The binder covers a surface of a UBC core domain-containing protein from flowering plants (Mesangiospermae) that runs from a helix near the N terminus, across the adjoining β-strands, and into their loops. All structures and binding effects here are computed, and none comes from an experiment.

Target sequence: MSTAARKRLMRDFKRLQQDPPAGISGAPEDNYIMLWNAVIFGPDDTAWDGGTFKMTLQFTEDYPNKAPSVRFVSRMFHPNIYADGNICLDILQNQWSPIYDVAAILTSIQVQLSPTFSC

Starting binder: DDDDDDRFLFFFQIYRLLFALVLNGLKENAKKIVKRAIKIVKRFAKKNGLSDDFVREAKKELKRFAREFEKLDKPREAFRLLQKAMKKLRKLR

Structure prediction before any mutation:
Amino acid sequence: MSTAARKRLMRDFKRLQQDPPAGISGAPEDNYIMLWNAVIFGPDDTAWDGGTFKMTLQFTEDYPNKAPSVRFVSRMFHPNIYADGNICLDILQNQWSPIYDVAAILTSIQVQLSPTFSC
Amino acid sequence: DDDDDDRFLFFFQIYRLLFALVLNGLKENAKKIVKRAIKIVKRFAKKNGLSDDFVREAKKELKRFAREFEKLDKPREAFRLLQKAMKKLRKLR
Repeated sequence: MSTAARKRLMRDFKRLQQDPPAGISGAPEDNYIMLWNAVIFGPDDTAWDGGTFKMTLQFTEDYPNKAPSVRFVSRMFHPNIYADGNICLDILQNQWSPIYDVAAILTSIQVQLSPTFSC
Repeated sequence: DDDDDDRFLFFFQIYRLLFALVLNGLKENAKKIVKRAIKIVKRFAKKNGLSDDFVREAKKELKRFAREFEKLDKPREAFRLLQKAMKKLRKLR
């Protein structure tokens, strides 16, 4: 664990394991911790059920000052997901703040996958 | 602090293996992946002087996870199973 970005990501992982938001799971892909795989389901007991969304999060050494790149890796068509798998999410662009952690990023994506939300 | 770091790394390594298994739906690999997780349990227990009871109970939970994962059809239930298994492992000693 050699950089500030990697130390922050380990803290984000600890929080994600200790208090996982409903329908959200994620883990680093390797020991370098800069590439994560995540899955998002609709919340329990909602009309949103049955949706499964797999994605990758690519962080840089500027994290948390810079947001990760998020790409969807499942074949899906969704109004908020571009054809290349990128997502339209203001928190990852104009509204990014270093206070957001991985759990907050994934929760924001979960909201944007709601049938009622659109860019 | 050092004990907390080793314990965190142990659970990090176990979780990452099982997460990849569940994410990719690789039921045929469940026994192989659990064998790898058991090796990590044994190394952690040896390094930290943990009992044979710790190793036995951790193996029991990991084997139970594999058996139940092989029966599940829905990804949501598989990730819930993973969370339950990790919670049980964290309660050991």

The binder's helix 1 reaches from target Met10 and Phe13 across the strand carrying Ser25 to Pro28, while its helix 4 lies over target Phe41. Each variant is built on the incumbent, the best design so far, which is initially the starting binder.

## Variant 1

The predicted verdict on F8V, F19Y, R76K and Q83Y together is greatly reduced binding. The model cannot place this binder reliably, so there are no new contacts to inspect. In the incumbent, Phe8 rests against the target helix and Phe19 covers target Ser25, Gly26, Ala27 and Asn37. Shrinking one and adding a hydroxyl to the other could disturb either site, but no substitution can be singled out.

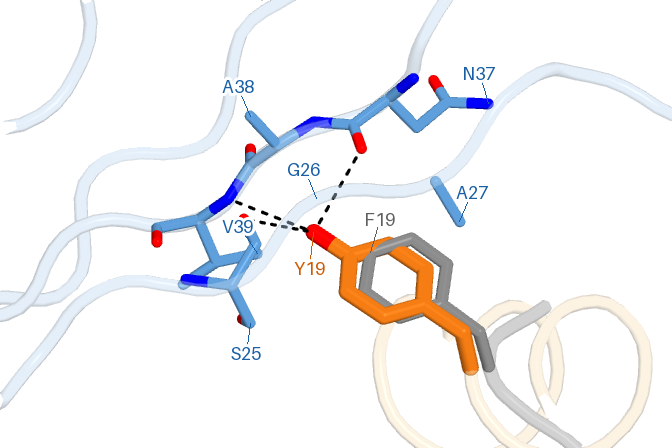
F19Y beside target Ser25 to Ala27 and Asn37 to Val39, with the old side chain gray, the new one orange and target residues blue. Each close-up shows one of several predicted models, with close polar atoms joined by dashes; a bond that most other predictions lack is treated as absent in the text.

## Variant 2

When you put F8L, F12Q, R16E and R76P into the binder, predicted affinity falls steeply. No dependable complex emerges. Binder Phe12 had occupied a greasy patch of target Met10, Phe13 and Pro28, which would seem a poor home for glutamine. Proline could also distort helix 4, and cannot replace Arg76's salt bridge to target Asp44.

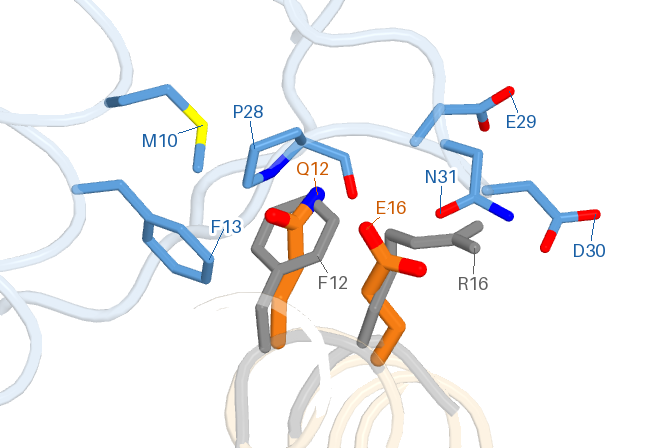
R16E and F12Q near target Met10, Phe13 and Pro28 to Asn31.

## Variant 3

Basically, F8M, R16Q, F19V and F79Q push predicted binding far downward. The docking is too uncertain to read. Binder Phe19 and Phe79 had both covered the target's strands, the latter at Ser25, Val39 and Phe41, so losing both rings plausibly removes much of the buried surface.

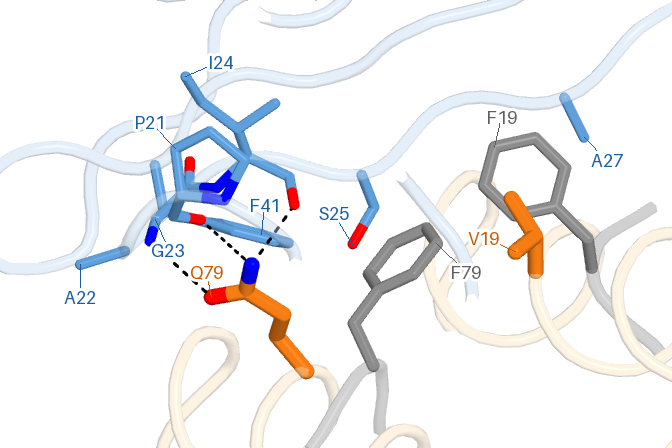
F79Q and F19V near target Ile24, Ser25, Ala27 and Phe41.

## Variant 4

With R16S, the modelled interface is likely worse than the incumbent's. Binder Arg16 lies along target Pro28 and Asp30 and hydrogen-bonds to Asn31 and the Glu29 backbone. Serine only grazes Pro28, and binder Phe12 also loses target Met10. The position seems to need enough length to reach the loop.

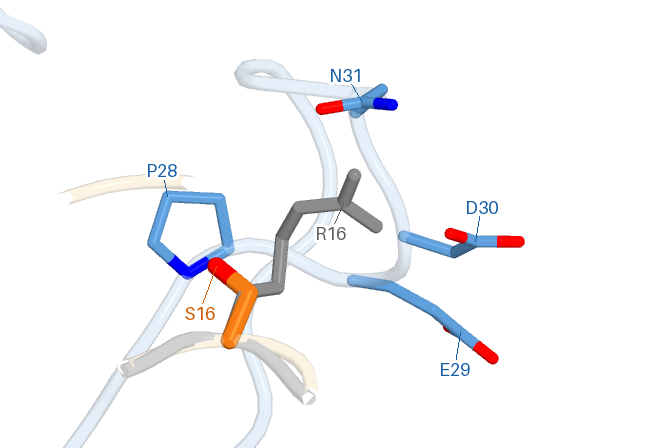
R16S beside target Pro28, Glu29, Asp30 and Asn31.

## Variant 5

Judged against the incumbent, the R76K variant's predicted hold on the target is looser. Lysine keeps arginine's contact with target Phe41, its hydrogen bond to the Gly42 backbone and its salt bridge to Asp44, and binder Gln83 even gains target Pro20. The contacts do not explain the loss.

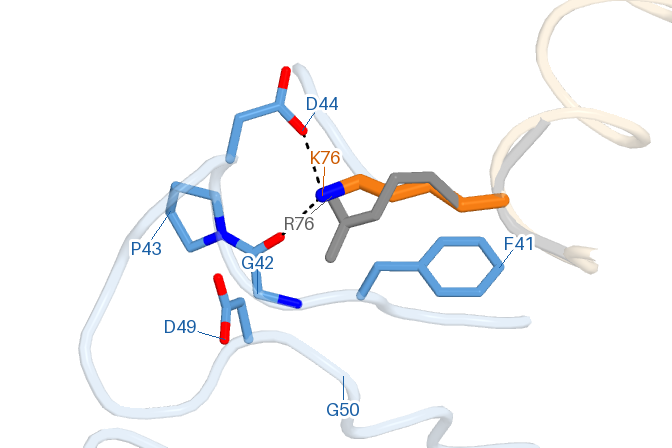
R76K among target Phe41, Gly42, Asp44 and Asp49.

## Variant 6

The verdict on F12I, Y15K, Q83N and R90N is improved binding in the prediction. All four are carried forward in the new incumbent.

Binder Ile12 keeps target Phe13 and Pro28 and exchanges Met10 for Ile33, staying in hydrophobic company. Binder Lys15 retains tyrosine's contacts with target Phe13, Gln17 and Ala27, while adding hydrogen bonds to Gln17 and the Gly26 backbone. Lysine suits such a site, with a greasy stem and a polar tip.

Where binder Gln83 merely brushed the target, the shorter Asn83 meets Pro20 and hydrogen-bonds to Ser25 and the Ile24 backbone. Binder Asn90 gives up arginine's hydrogen bond to target Gln17. Elsewhere, binder Phe11 meets target Phe13, Phe19 spreads onto target Ala38 and Val39, and Leu23 leaves target Asn37. Better pairing with the exposed strand is a plausible explanation, though the credit belongs to the set.

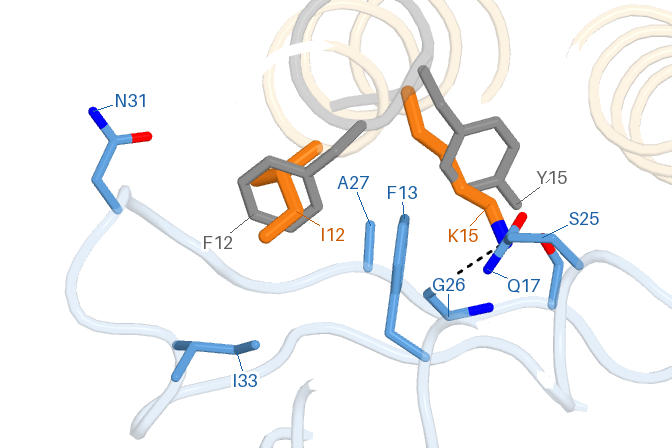
Y15K and F12I near target Phe13, Gln17, Gly26, Ala27 and Ile33.

## Variant 7

When you put R76K into this new incumbent, predicted affinity holds about level. Lysine keeps target Phe41 and Asp44 but loses the hydrogen bond to the Gly42 backbone. The same substitution was costly earlier, so its effect appears to depend on the surrounding design. Arg76 stays.

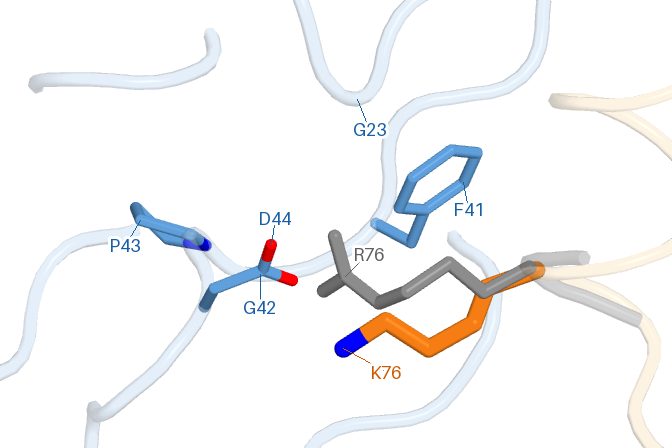
R76K beside target Phe41, Gly42, Pro43 and Asp44.

## Variant 8

Basically, L82A sends predicted binding sharply downward. The model finds no convincing arrangement, although binder Leu82 makes only glancing contact with target Ser25. That contact hardly explains so large an effect. Perhaps the leucine supports the binder's own helical packing.

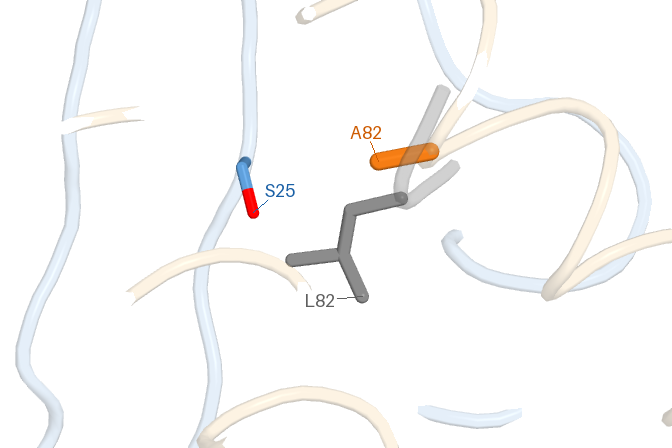
L82A next to target Ser25.

## Variant 9

The modelled interface for P75I is likely about equal to the incumbent's. Binder Pro75 skims target Phe41 and Thr52, whereas isoleucine settles against Phe41. Closer contact at this edge apparently buys little, and proline is retained.

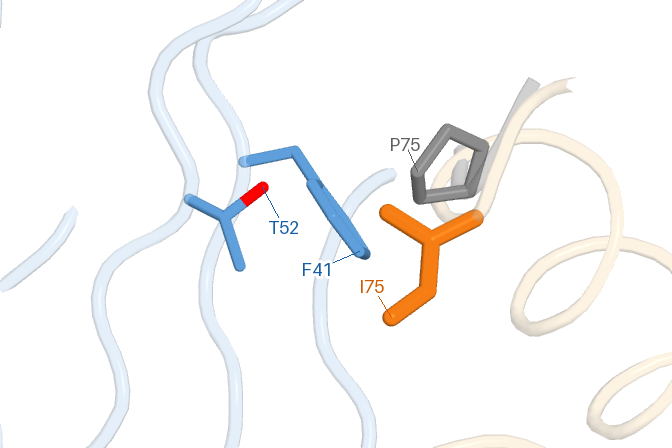
P75I near target Phe41 and Thr52.

## Variant 10

Against the incumbent, F8I gives a firmer predicted hold on the target. In this background binder Phe8 engages only target Lys14, while isoleucine nestles among Met10, Arg11 and Lys14. Binder Leu9 also reaches target Met10, and binder Lys15 gains a hydrogen bond to target Ser25.

A compact branched side chain probably fits better between the methionine and the aliphatic stems of the basic residues, letting helix 1 settle. Ile8 joins the incumbent.

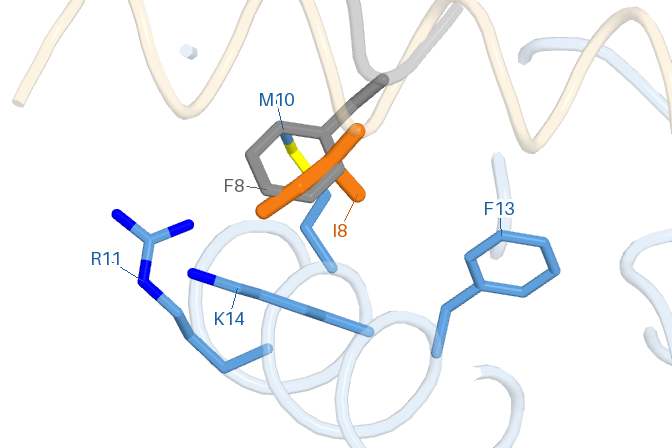
F8I against target Met10, Arg11, Phe13 and Lys14.

## Variant 11

For I12D, F19W, F79V and N90Q, the computed verdict is much weaker binding. No trustworthy pose results. Aspartate would put a charge where binder Ile12 meets target Phe13, Pro28 and Ile33. Tryptophan may crowd the strands under position 19, and valine may cover less than Phe79 does. Any of these could contribute, whereas binder Asn90 had no persistent target contact to lose.

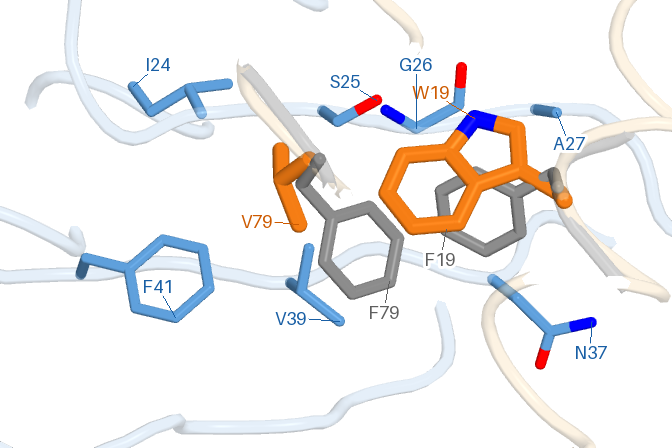
F19W and F79V laid onto the earlier design's pose, near target Ser25, Gly26, Asn37, Val39 and Phe41.

## Variant 12

Put L23Q, R76Y, F79S and M86E into the binder and expected affinity drops a long way. Binder Gln23 stays with target Lys54, Glu86 hydrogen-bonds to target Gln17, and Arg16 gains a salt bridge to target Asp30. However, binder Tyr76, though still on target Phe41, lacks the bond to Gly42, and Ser79 abandons target Ser25 and Val39.

Binder Lys15 and Asn83 both lose their hydrogen bonds to target Ser25, and Phe19 loses target Ala27. The new peripheral contacts seem unable to offset a loosened center.

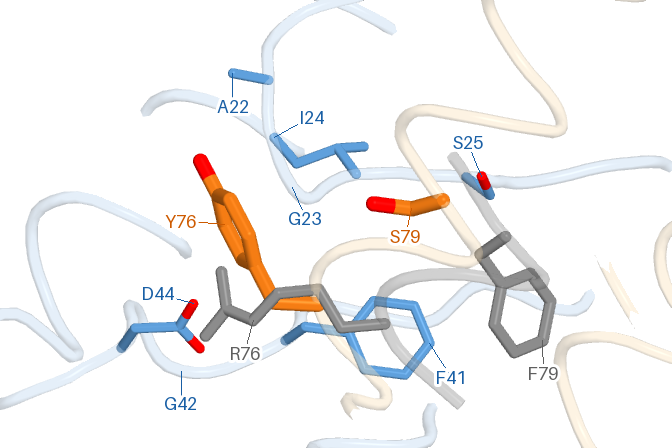
R76Y and F79S near target Gly23, Ser25, Phe41, Gly42 and Asp44.

## Variant 13

On its own, F19V pushes predicted binding downward. Binder Phe19 spans target Ser25 to Ala27 and Asn37 to Val39, while valine just brushes Ser25. Binder Lys15 also loses its bond to target Ser25, and Pro75 lifts off target Phe41. The target's small side chains, Gly26 especially, leave a shallow floor that a flat ring can cover and valine apparently cannot reach.

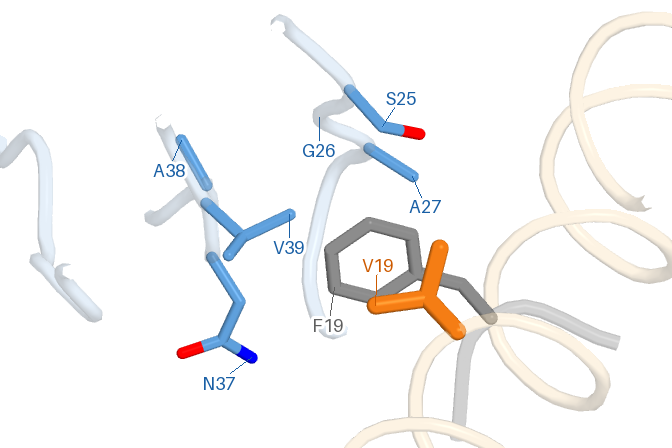
F19V over target Ser25 to Ala27 and Asn37 to Val39.

## Variant 14

With D1N, R16E, R76K and N90P, the predicted interface is likely on a par with the incumbent's. Despite the charge reversal, binder Glu16 still lies along target Pro28, Glu29 and Asp30, and it hydrogen-bonds to the backbone of Asp30 and Asn31. Considered alongside R16S, this suggests that reach matters more than positive charge.

Binder Lys76 trades the bond to target Gly42 for salt bridges to Asp44 and Asp49, and neither Asn1 nor Pro90 engages the target steadily. Binder Lys15 and Phe79 both lose contacts with target Ser25, so gains and losses may cancel. The incumbent stays.

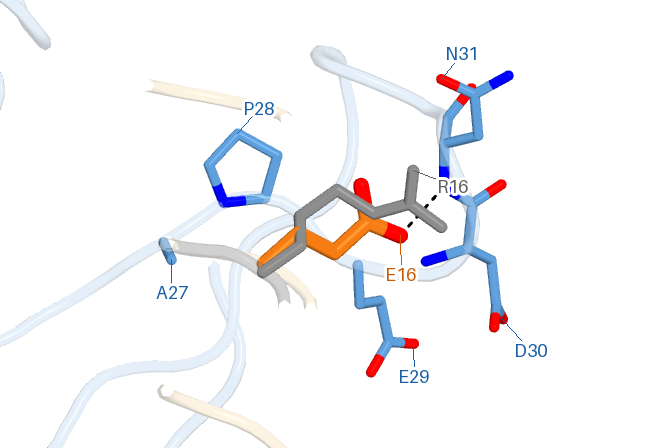
R16E beside target Pro28, Glu29, Asp30 and Asn31.

## Variant 15

Compared with the incumbent, the variant carrying I8T, F11L, K15R and F19L has a far looser predicted hold. Binder Thr8 loses target Arg11, while Leu11 draws closer to target Phe13. Binder Arg15 keeps hydrogen bonds to target Gln17 and Ser25 but loses the one to the Gly26 backbone.

Binder Leu19 retains only target Gly26 from the ring's broad footprint, and Phe79 and Asn83 lose their interactions with target Ser25. This echoes F19V, although the leucine's share of the loss is not isolated.

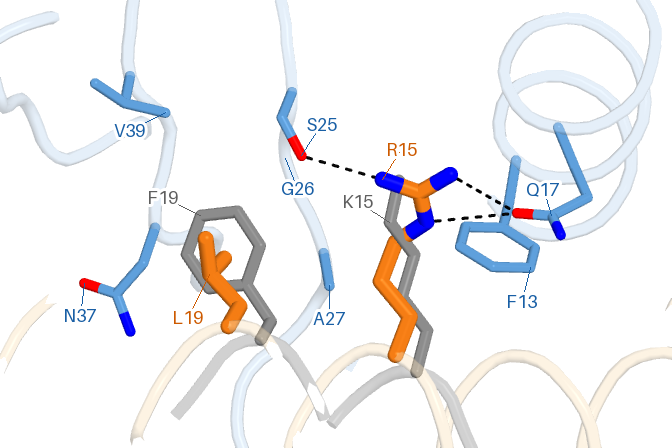
K15R and F19L near target Phe13, Gln17, Ser25, Gly26 and Val39.

## Variant 16

The predicted verdict on I12L, K15E, F19Y and N83D is severely reduced binding. The model settles on no reliable complex. Binder Lys15 and Asn83 had hydrogen-bonded to the target backbone at Gly26 and Ile24, and carboxylates cannot donate such bonds. That is one plausible cause, alongside the altered shapes at binder positions 12 and 19.

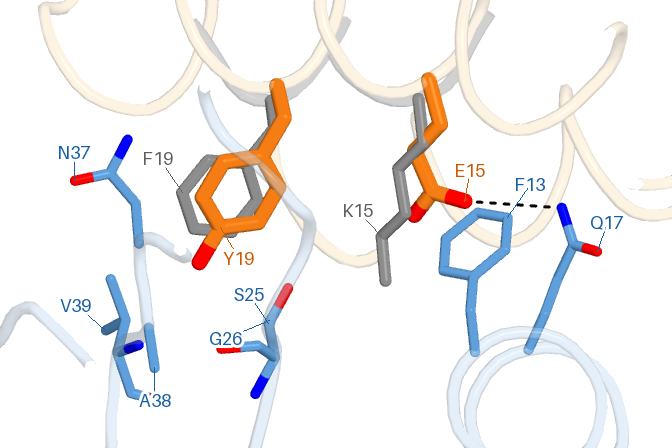
F19Y and K15E near target Phe13, Gln17, Ser25, Gly26 and Asn37.

## Variant 17

When D4Y, R16P, R76M and L82V go into the binder, predicted affinity plunges. Its placement is again uncertain. Tyrosine cannot keep binder Asp4's salt bridge to target Lys14, nor methionine the polar interactions of Arg76. Proline would probably kink helix 1 as well as losing the target loop, and valine alters the Leu82 position that proved sensitive to alanine.

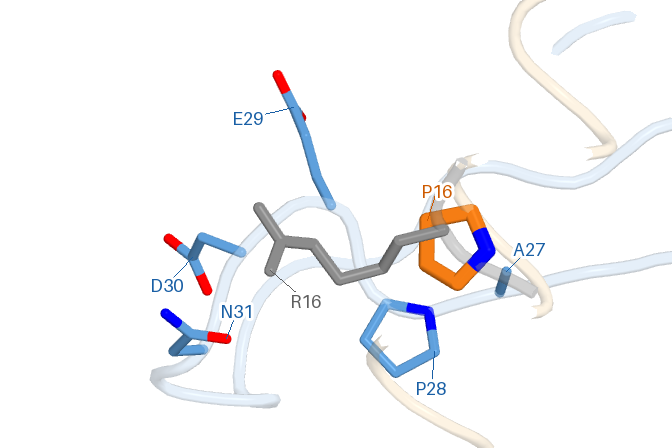
R16P laid onto the earlier design's pose, beside target Ala27 to Asn31.

## What the target wants

The best design overall is variant 10, carrying F8I, F12I, Y15K, Q83N and R90N. It is predicted to bind far better than the starting binder, with a confidently modelled interface.

Final binder: DDDDDDRILFFIQIKRLLFALVLNGLKENAKKIVKRAIKIVKRFAKKNGLSDDFVREAKKELKRFAREFEKLDKPREAFRLLNKAMKKLNKLR

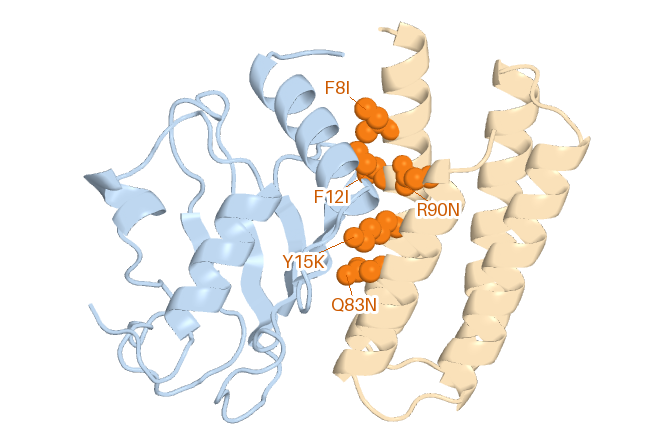
The whole final complex, with the target pale blue, the binder pale orange and side chains that differ from the start as orange spheres.

The predictions favor compact hydrophobic residues toward the target helix: binder Ile8 against Met10, Arg11 and Lys14, and binder Ile12 against Phe13, Pro28 and Ile33. Nearby, binder Asp4 and Asp5 pair with target Lys14 and Arg11. Over the strands, they favor phenylalanine at binder positions 19 and 79, with hydrogen-bond donors, Lys15 and Asn83, addressing target Ile24 to Gly26. Of these positions, only 8 and 19 were tested singly.

Binder position 16 seems to need a long polar side chain that reaches the target's Glu29 to Asn31 loop. At position 76, arginine is the safer choice beside target Phe41 and Gly42, while positions 75 and 90 appear more forgiving.

The predictions argue against shrinking binder Phe19, Arg16 or Leu82. More tentatively, since these changes came in groups, they disfavor polar residues at binder positions 12 and 79, acids at 15 and 83, and proline at 16 or 76.